Substitutions in a nanobody directed at a DUF447 family protein

A tryptophan beside a glycine, set in a helix among several arginines, marked the site studied on a DUF447 family protein from a Candidatus Bathyarchaeota archaeon. All structures and binding changes were computed by a structure prediction model, and none was measured.

Target sequence: MLEIDGRVTSLLDEVKARTGKKLVLIPRGDIPVRAAVVEGAGEKRIAIQYSPERCEAGDLAHELLRAIRLNDKEWRKMAPAGLEGRRASGWIEALVHTPWILLELRRRGLSSSGILMDNFEAALQYLETEDPPYCHVEDPKLRLVFSAVNYALYLLTKDSVDYGERGVAFGLLYRMKDPTALKLGEEAAKIVKDNGCLTLKEAERAMKEIFKLFDF

Starting nanobody: QVQLVESGGGLVQAGGSLRLSCAVSGRTHSLPNVGWFRQAPGKEREFVAGILWSKRTGYVADSAKGRFTISRDNAKNSVYLQMDSLKPEDTALYYCAATPFFFLMSIQSESFYLYWGQGTQVTVSS

Here is the predicted structure of the unmutated complex.
């Protein structure tokens, strides 16, 4: 249970201490995700929505750790010019913070396999039912980037989450239906790994390189 | 295919009201999460209001708090933005956006929404 997990309560204190901001946890029934940081909660506040029924300690911890990274004074939110770059920036931001979040969860004996599996299952469903996945997105570049980012996230998380036989199917379907996104996703994951992304400067450098990879 | 059609924009005097509609159609595996964004001339697009998949009420941005209300009509597959006490500063192109799932982001982020409409113009005269 979230309220009695000392690893979670320790992270609540760390968010406040490291960011200097008031932390608000907002229980939400029937949301499509287990937990998510609420963007635009104000300069003095961090808000996280979570599903009381579905959110586990590791899922909330994942979003608490992400809140620490996104609210660090040294983290500069990057958005390339144009609406496409702004939409993609959040996707890329999720990639570059993933290595640090996964390391910190492991150090605490926690796993965000629930939140990561939910995202994987959604991506697999689009990959199974559309050719290419997300083919009805109005901007073909954003379609390709979103698909590539989802493949990169799979690559960065598959050692931490047991995707099982569906992980094999995911890779095979990408080779058949979206090979350009597969290649870009491999390159994005390599950029994240090569930079390490454990420090904010490493994550910033990776984010710039990935923007360049996607021609933003 | 998910399609979004905005309607209800137009010209209105300050202090007046408008109701924007977003008709959501197409194939989805769950009811979509819907948000409203706006872009004034020369400004960046900003979040206005959002409503989660199963909720009858949602979030409204601070700039519109107390004046705007978002609601959902599941029978019509539609989401509404009721805008009251309109100000000239509310003049903008209003976009409906939707996603049937979430990629590790908040409802207020543009990145949360995978599908976007073409927008409906709201003009508030003084």
């Amino acid at each position: 249970m979230l309220e009695i997990d000392g690893r979670v309560t320790s992270l609540l204190d760390e968010v406040k201490a490291r960011t200097g901001k008031k932390l608000v946890l907002i229980p939400r029934g029937d949301i499509p995700v287990r937990a998510a940081v609420v963007e635009g909660a104000g300069e003095k506040r961090i808000a996280i929505q979570y599903s009381p029924e579905r959110c586990e300690a590791g899922d909330l911890a994942h979003e608490l750790l992400r809140a620490i990274r996104l609210n660090d004074k040294e983290w500069r939110k990057m958005a390339p010019a144009g609406l496409e770059g702004r939409r993609a920036s959040g996707w890329i931001e999720a990639l570059v913070h993933t290595p640090w979040i996964l390391l910190e969860l492991r150090r605490r004996g926690l796993s965000s396999s629930g939140i990561l599996m939910d995202n994987f299952e959604a991506a697999l469903q689009y990959l199974e039912t559309e050719d290419p996945p997300y083919c009805h997105v109005e901007d073909p570049k954003l379609r390709l980037v979103f698909s590539a980012v989802n493949y990169a996230l799979y690559l960065l998380t598959k050692d931490s989450v047991d995707y099982g036989e569906r992980g094999v199917a995911f890779g095979l379907l990408y080779r058949m239906k979206d090979p350009t996104a597969l290649k870009l996703g491999e390159e994005a994951a390599k950029i994240v790994k090569d930079n390490g992304c454990l420090t904010l400067k490493e994550a910033e450098r990776a984010m710039k390189e990935i923007f360049k990879l996607f021609d933003f | 295919q998910v399609q979004l059609v905005e309607s209800g924009g137009g010209l209105v005097q300050a202090g007046g009201s408008l109701r924007l509609s977003c008709a959501v159609s197409g194939r989805t595996h769950s009811l979509p999460n819907v948000g409203w964004f706006r872009q004034a001339p020369g400004k960046e697009r900003e979040f206005v209001a959002g409503i989660l998949w199963s909720k009858r009420t949602g979030y409204v941005a601070d700039s519109a708090k107390g004046r705007f209300t978002i609601s959902r009509d599941n029978a019509k597959n539609s989401v509404y933005l009721q805008m009251d006490s309109l100000k000239p500063e509310d003049t903008a192109l209003y976009y409906c956006a939707a996603t049937p799932f979430f990629f590790l982001m908040s409802i207020q982020s543009e990145s949360f929404y995978l599908y976007w409409g073409q927008g409906t113009q709201v003009t508030v005269s003084s």

Residues were numbered sequentially along each chain, without an antibody numbering scheme. The starting binder made most of its contacts through CDR3, which reached target G90 and W91 and the helix bearing N119 and Y126. Its CDR2 lay against the target loop containing R28 and I31.

Round 1. Judged against the starting design, P100I with M105V in CDR3 conferred greatly improved predicted binding. P100 had touched target Y126, whereas isoleucine also reached Y134 and F146. V105 kept methionine's contact with target G90 but left W91, and binder F102 gained target A94 and V149. Fuller hydrophobic packing probably helped, although neither substitution was tested alone. Both were carried forward.

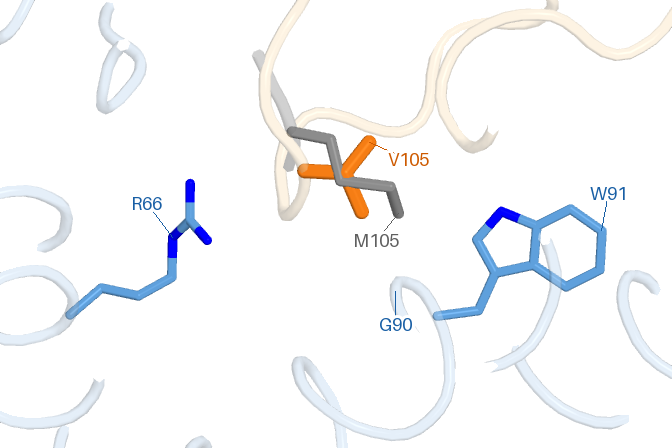
M105V near target R66, G90 and W91, with the old side chain gray, the new one orange and target residues blue. The close-ups each come from a single predicted structure, whose polar contacts are dashed; the discussion ignores those that don't recur across predictions.

Round 2. Carrying Y113E in CDR3, the binder was predicted to be much weaker than the best design so far. The tyrosine had only grazed target R87, and the variant could not be placed reliably. That marginal contact did not explain the loss, though the ring may have supported the loop's shape.

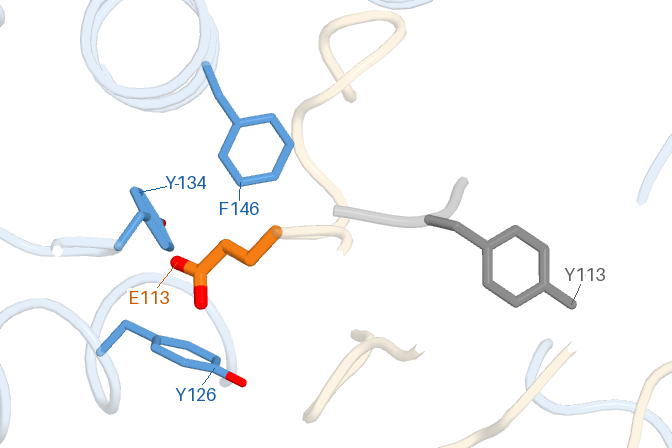
Y113E with target Y126, Y134 and F146.

Round 3. Y59W in CDR2 and F102Y in CDR3 were tried together, and modelled binding dropped. Position 59 exchanged target I31 and P32 for R28. F102 had sat among target W91, A94, F146, V149 and N150, but tyrosine moved to P32 and V33, hydrogen bonding to the P32 backbone. Its hydroxyl may have suited the largely nonpolar pocket poorly, although either substitution could have been responsible.

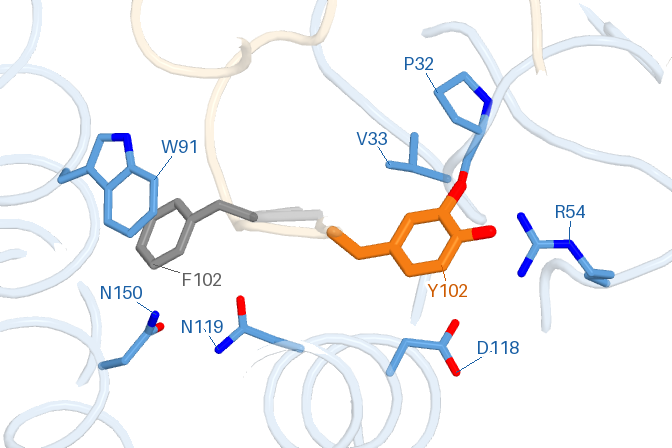
F102Y with target P32, V33, W91 and N150.

Round 4. Introducing Y59G and the CDR3 substitution F103H sharply lowered predicted affinity. Y59 had rested against target I31 and P32, while F103 had touched V33 and N119 and hydrogen bonded to N119 through its backbone. No dependable arrangement emerged for the variant. Removing one ring and making another polar plausibly weakened both patches, in unknown proportion.

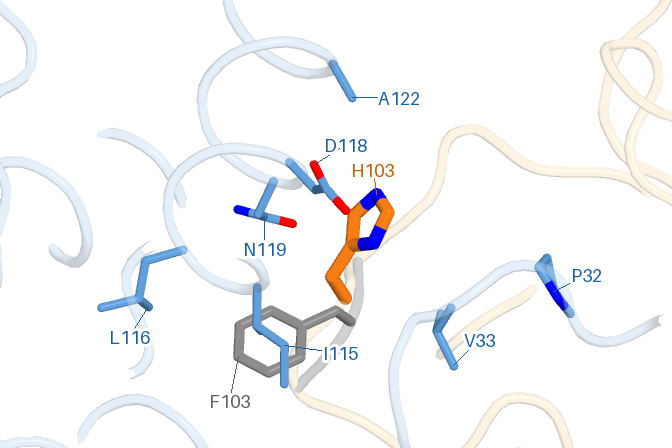
F103H with target V33, D118 and N119.

Round 5. Predicted engagement of the target by the L52A variant intensified. This CDR2 leucine had contacted target I31 and P32, whereas alanine made no lasting contact. Elsewhere, binder K55 gained a hydrogen bond to the target G29 backbone and binder F102 reached L153, though binder E110 lost its salt bridge with R86. The smaller side chain may have let the loops settle closer, and it was retained.

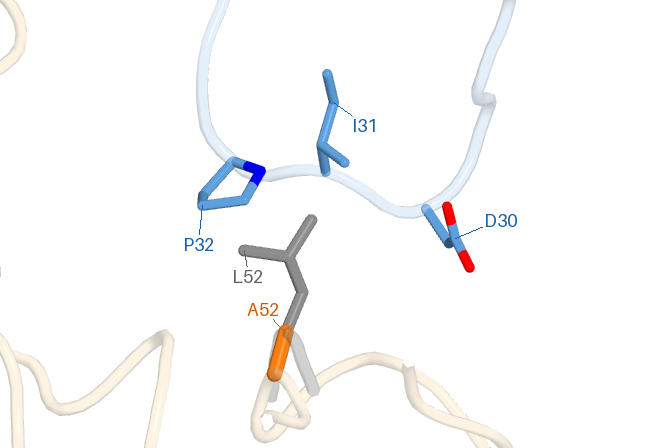
L52A with target D30, I31 and P32.

Round 6. Relative to the best design so far, Q108D in CDR3 conferred improved predicted binding. Glutamine had merely brushed the target around V38. Aspartate lay against V38 and E39 and hydrogen bonded to the backbone of E39 and G40, while binder S106 gained a hydrogen bond to target R66. A short carboxylate suits backbone amides, which apparently outweighed the nearby negative charge of E39. D108 was carried forward.

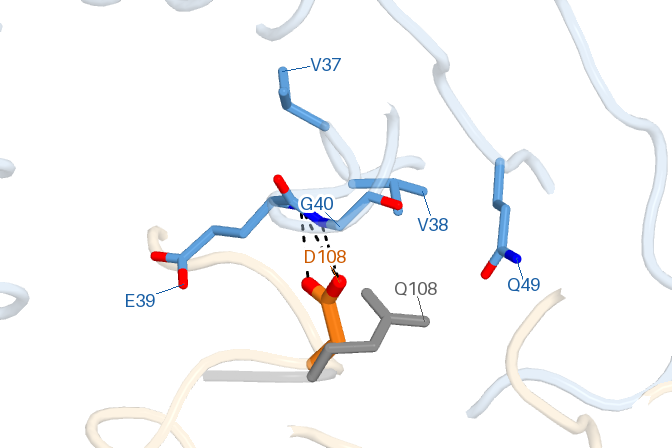
Q108D with target V38, E39 and G40.

Round 7. With S106W in CDR3, the design was expected to bind far more weakly. Serine had hydrogen bonded to target R66 and the V37 backbone. Tryptophan touched V37, V38, E39 and L70 but made neither bond, suggesting that added surface could not replace a small, well-placed hydroxyl.

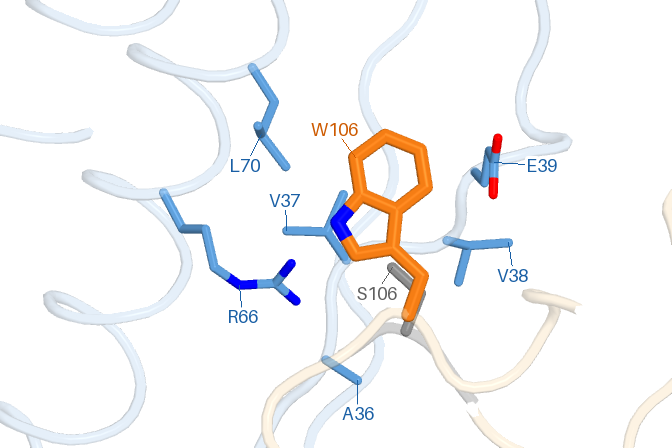
S106W with target V37, E39, R66 and L70.

Round 8. T57Y was tried in CDR2, and computed binding fell. Both side chains only skimmed target D30. Binder Y59 lost target I31, S106 its bond to the V37 backbone, and I107 its contact with V33. New contacts formed elsewhere, but the ring seemed to disturb the fit without contributing directly.

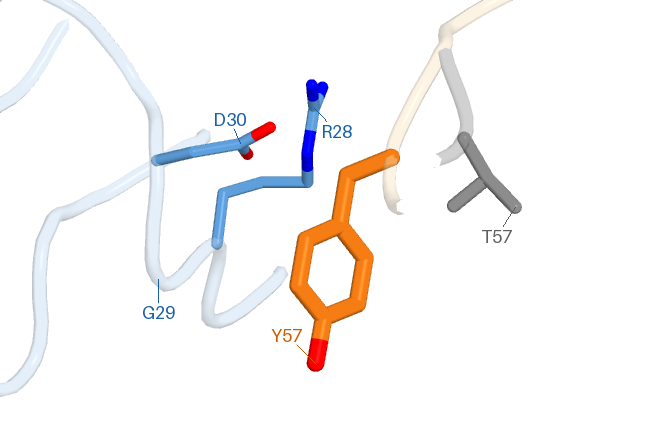
T57Y with target R28, G29 and D30.

Round 9. Introducing I100D and S111T into CDR3 lowered predicted affinity. Aspartate traded isoleucine's packing against target Y126, Y134 and F146 for a hydrogen bond to Y126. Threonine kept the backbone bond to target W91 but lost serine's hydrogen bonds to the R87 and G90 backbone. A charge among aromatic rings and an extra methyl against the helix were both plausible costs.

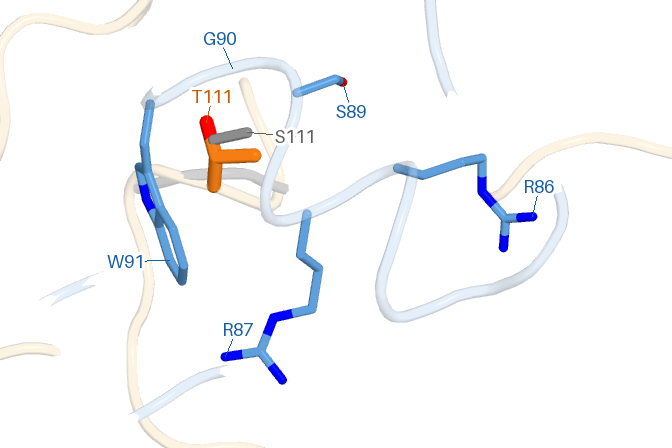
S111T with target R87, G90 and W91.

Round 10. Modelled engagement by the variant with L104S and S111W, both in CDR3, waned steeply. Leucine had nestled among target H62, I115, L116, N119 and L153, whereas serine offered only a hydrogen bond to E63. W111 lay against target R86 and R87 without the former hydrogen bonds. An emptied pocket, crowding at the helix, or both could have accounted for the result.

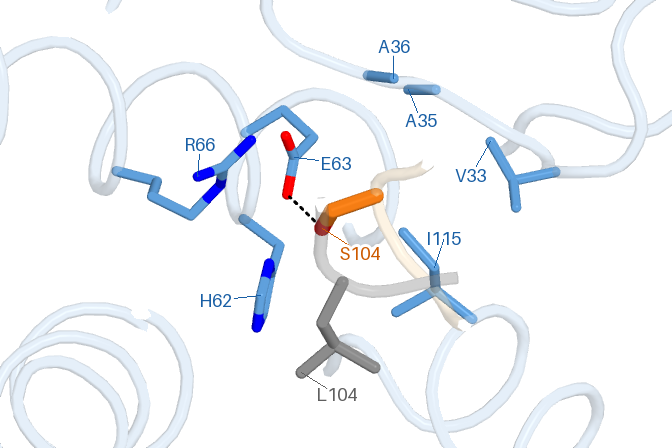
L104S with target H62, E63 and I115.

Round 11. Compared with the best design so far, F102N conferred greatly diminished predicted binding. Phenylalanine had contacted target W91, A94, F146, V149, N150 and L153, and asparagine retained only W91. This lone substitution supported the inference from round 3 that the pocket favored a large, nonpolar side chain.

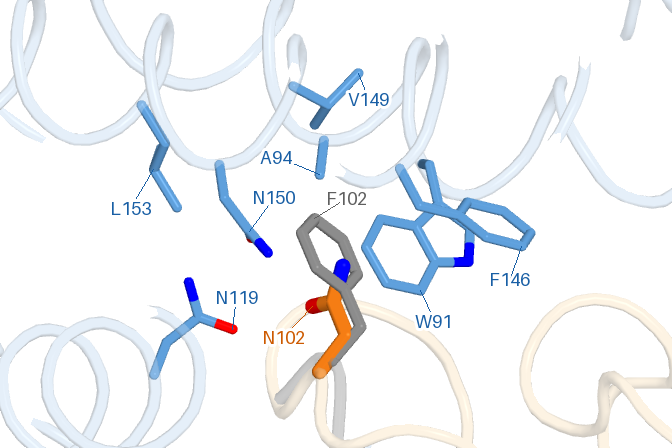
F102N with target W91, A94, F146, V149 and L153.

Round 12. Carrying Y59K and the CDR3 substitution F112N, the nanobody was predicted to be a far weaker binder. Y59 had covered target D30, I31 and P32, and F112 had covered P32 and V33. The variant's position on the target was uncertain. The rings had flanked the same proline, so polar replacements probably removed useful packing, though their effects were not separated.

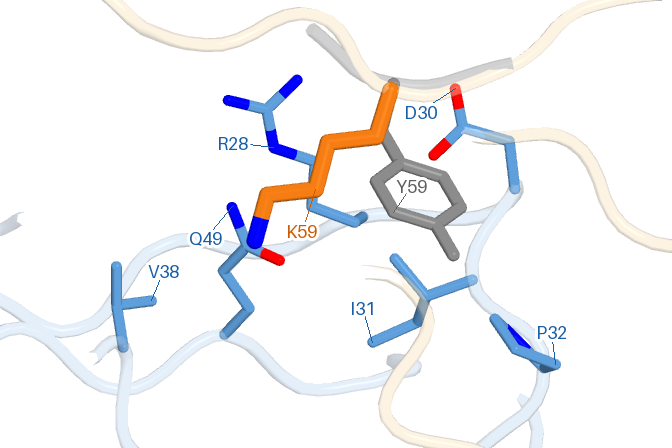
Y59K with target D30, I31 and P32.

Round 13. S109K and S111I were tried in CDR3, and modelled binding dropped sharply. Lysine replaced serine's hydrogen bond to target E39 with packing and a bond to its backbone, but formed no salt bridge. I111 touched only target R87, and the binder shifted. Every larger residue at 111 had lost hydrogen bonds, suggesting limited room, although each came with another substitution.

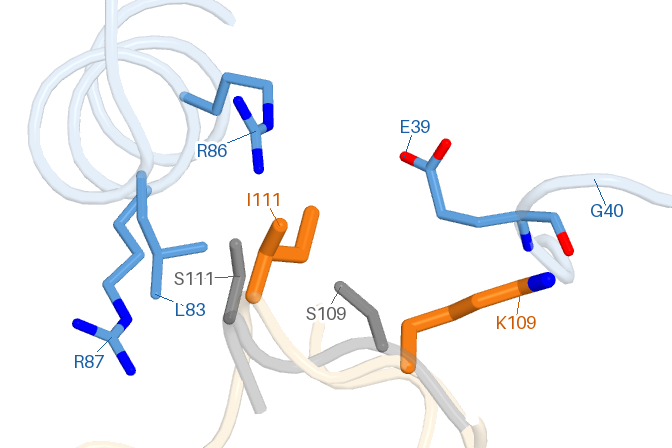
S111I and S109K with target E39, G40 and R87.

Round 14. Introducing T57F greatly lowered predicted affinity. Like threonine, phenylalanine scarcely reached target D30. As with tyrosine, binder S106 lost its hydrogen bond to the target V37 backbone and I107 lost V33. Aromatic bulk here appeared to unsettle CDR3 indirectly, but the contacts did not explain why phenylalanine cost more.

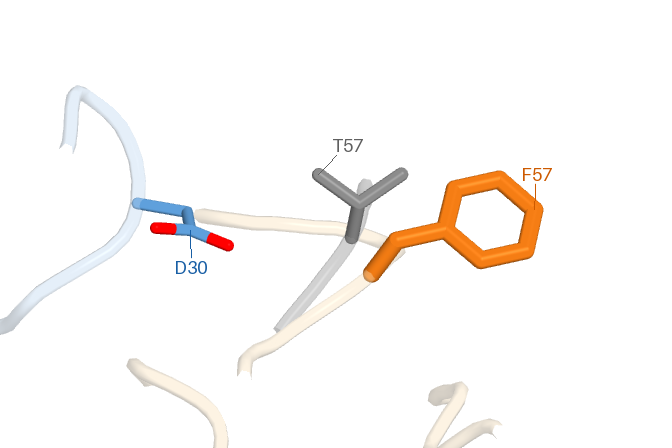
T57F with target D30.

Round 15. Predicted engagement by the CDR1 variant R27K persisted essentially unchanged. Arginine had hydrogen bonded to target Y126, whereas lysine formed a salt bridge with E130 and touched H136. Binder S30 picked up Y126, so the exchanges probably balanced. R27 was kept.

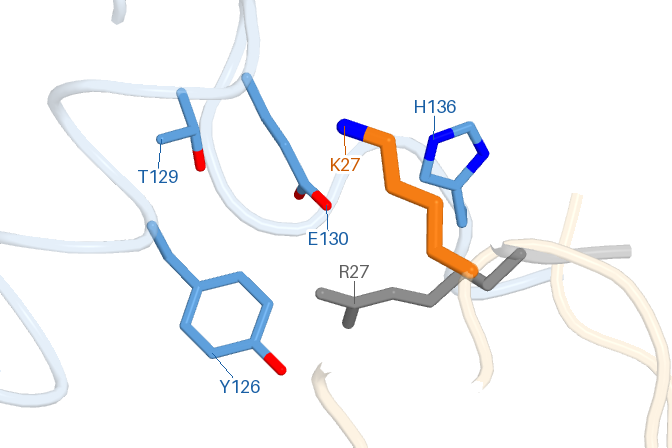
R27K with target Y126, E130 and H136.

Round 16. Judged against the best design so far, I107G in CDR3 conferred much poorer predicted binding. Isoleucine had leaned against target I31 and V33, and the glycine variant could not be positioned with confidence. Lost hydrophobic contact and a more flexible loop were both possible causes.

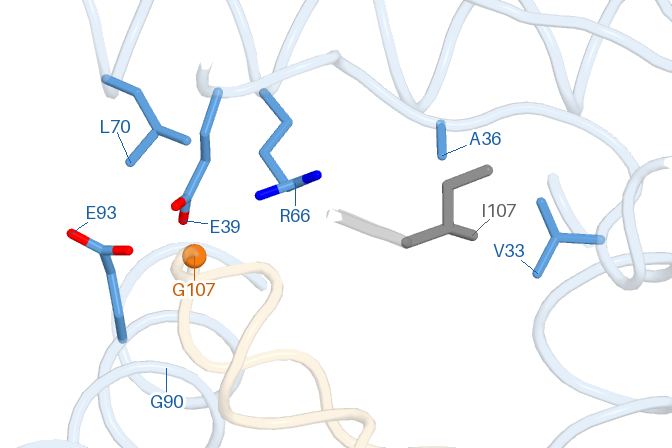
I107G with target V33, A36 and R66.

The overall best design was that of round 6, carrying L52A, P100I, M105V and Q108D. It was predicted to bind far better than the start, with moderate confidence in the modelled interface.

Final sequence: QVQLVESGGGLVQAGGSLRLSCAVSGRTHSLPNVGWFRQAPGKEREFVAGIAWSKRTGYVADSAKGRFTISRDNAKNSVYLQMDSLKPEDTALYYCAATIFFFLVSIDSESFYLYWGQGTQVTVSS

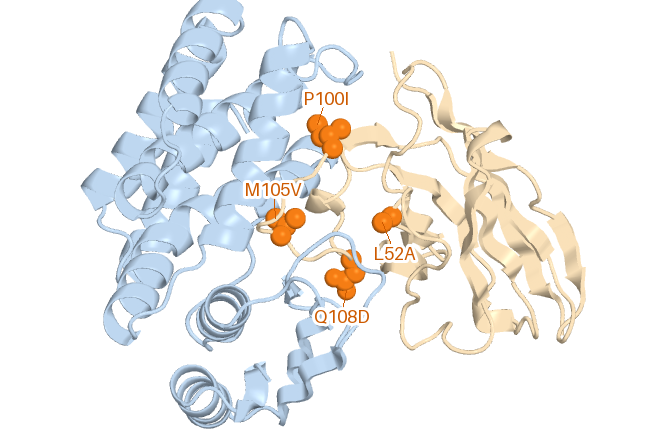
The final complex, with the target pale blue, the binder pale orange and side chains that differ from the start as orange spheres.

The predictions favored a hydrophobic CDR3 core. Binder F102 filled the pocket beside target W91, I100 met Y126, Y134 and F146, and I107 lay against I31 and V33. Paired substitutions gave less direct support for I100, for leucine at 104 near target L116 and L153, and for aromatic rings at binder 59, 103 and 112 around target P32 and V33.

Around that core, the predictions favored small side chains. Binder S106, D108 and, less certainly, S111 supplied hydrogen bonds to the target backbone, while alanine was preferred to leucine at 52. Position 27 tolerated either arginine or lysine. The changes to avoid were polar replacements in the core, glycine at 107, glutamate at 113, aromatic rings at 57, and added bulk at 106 and probably 111.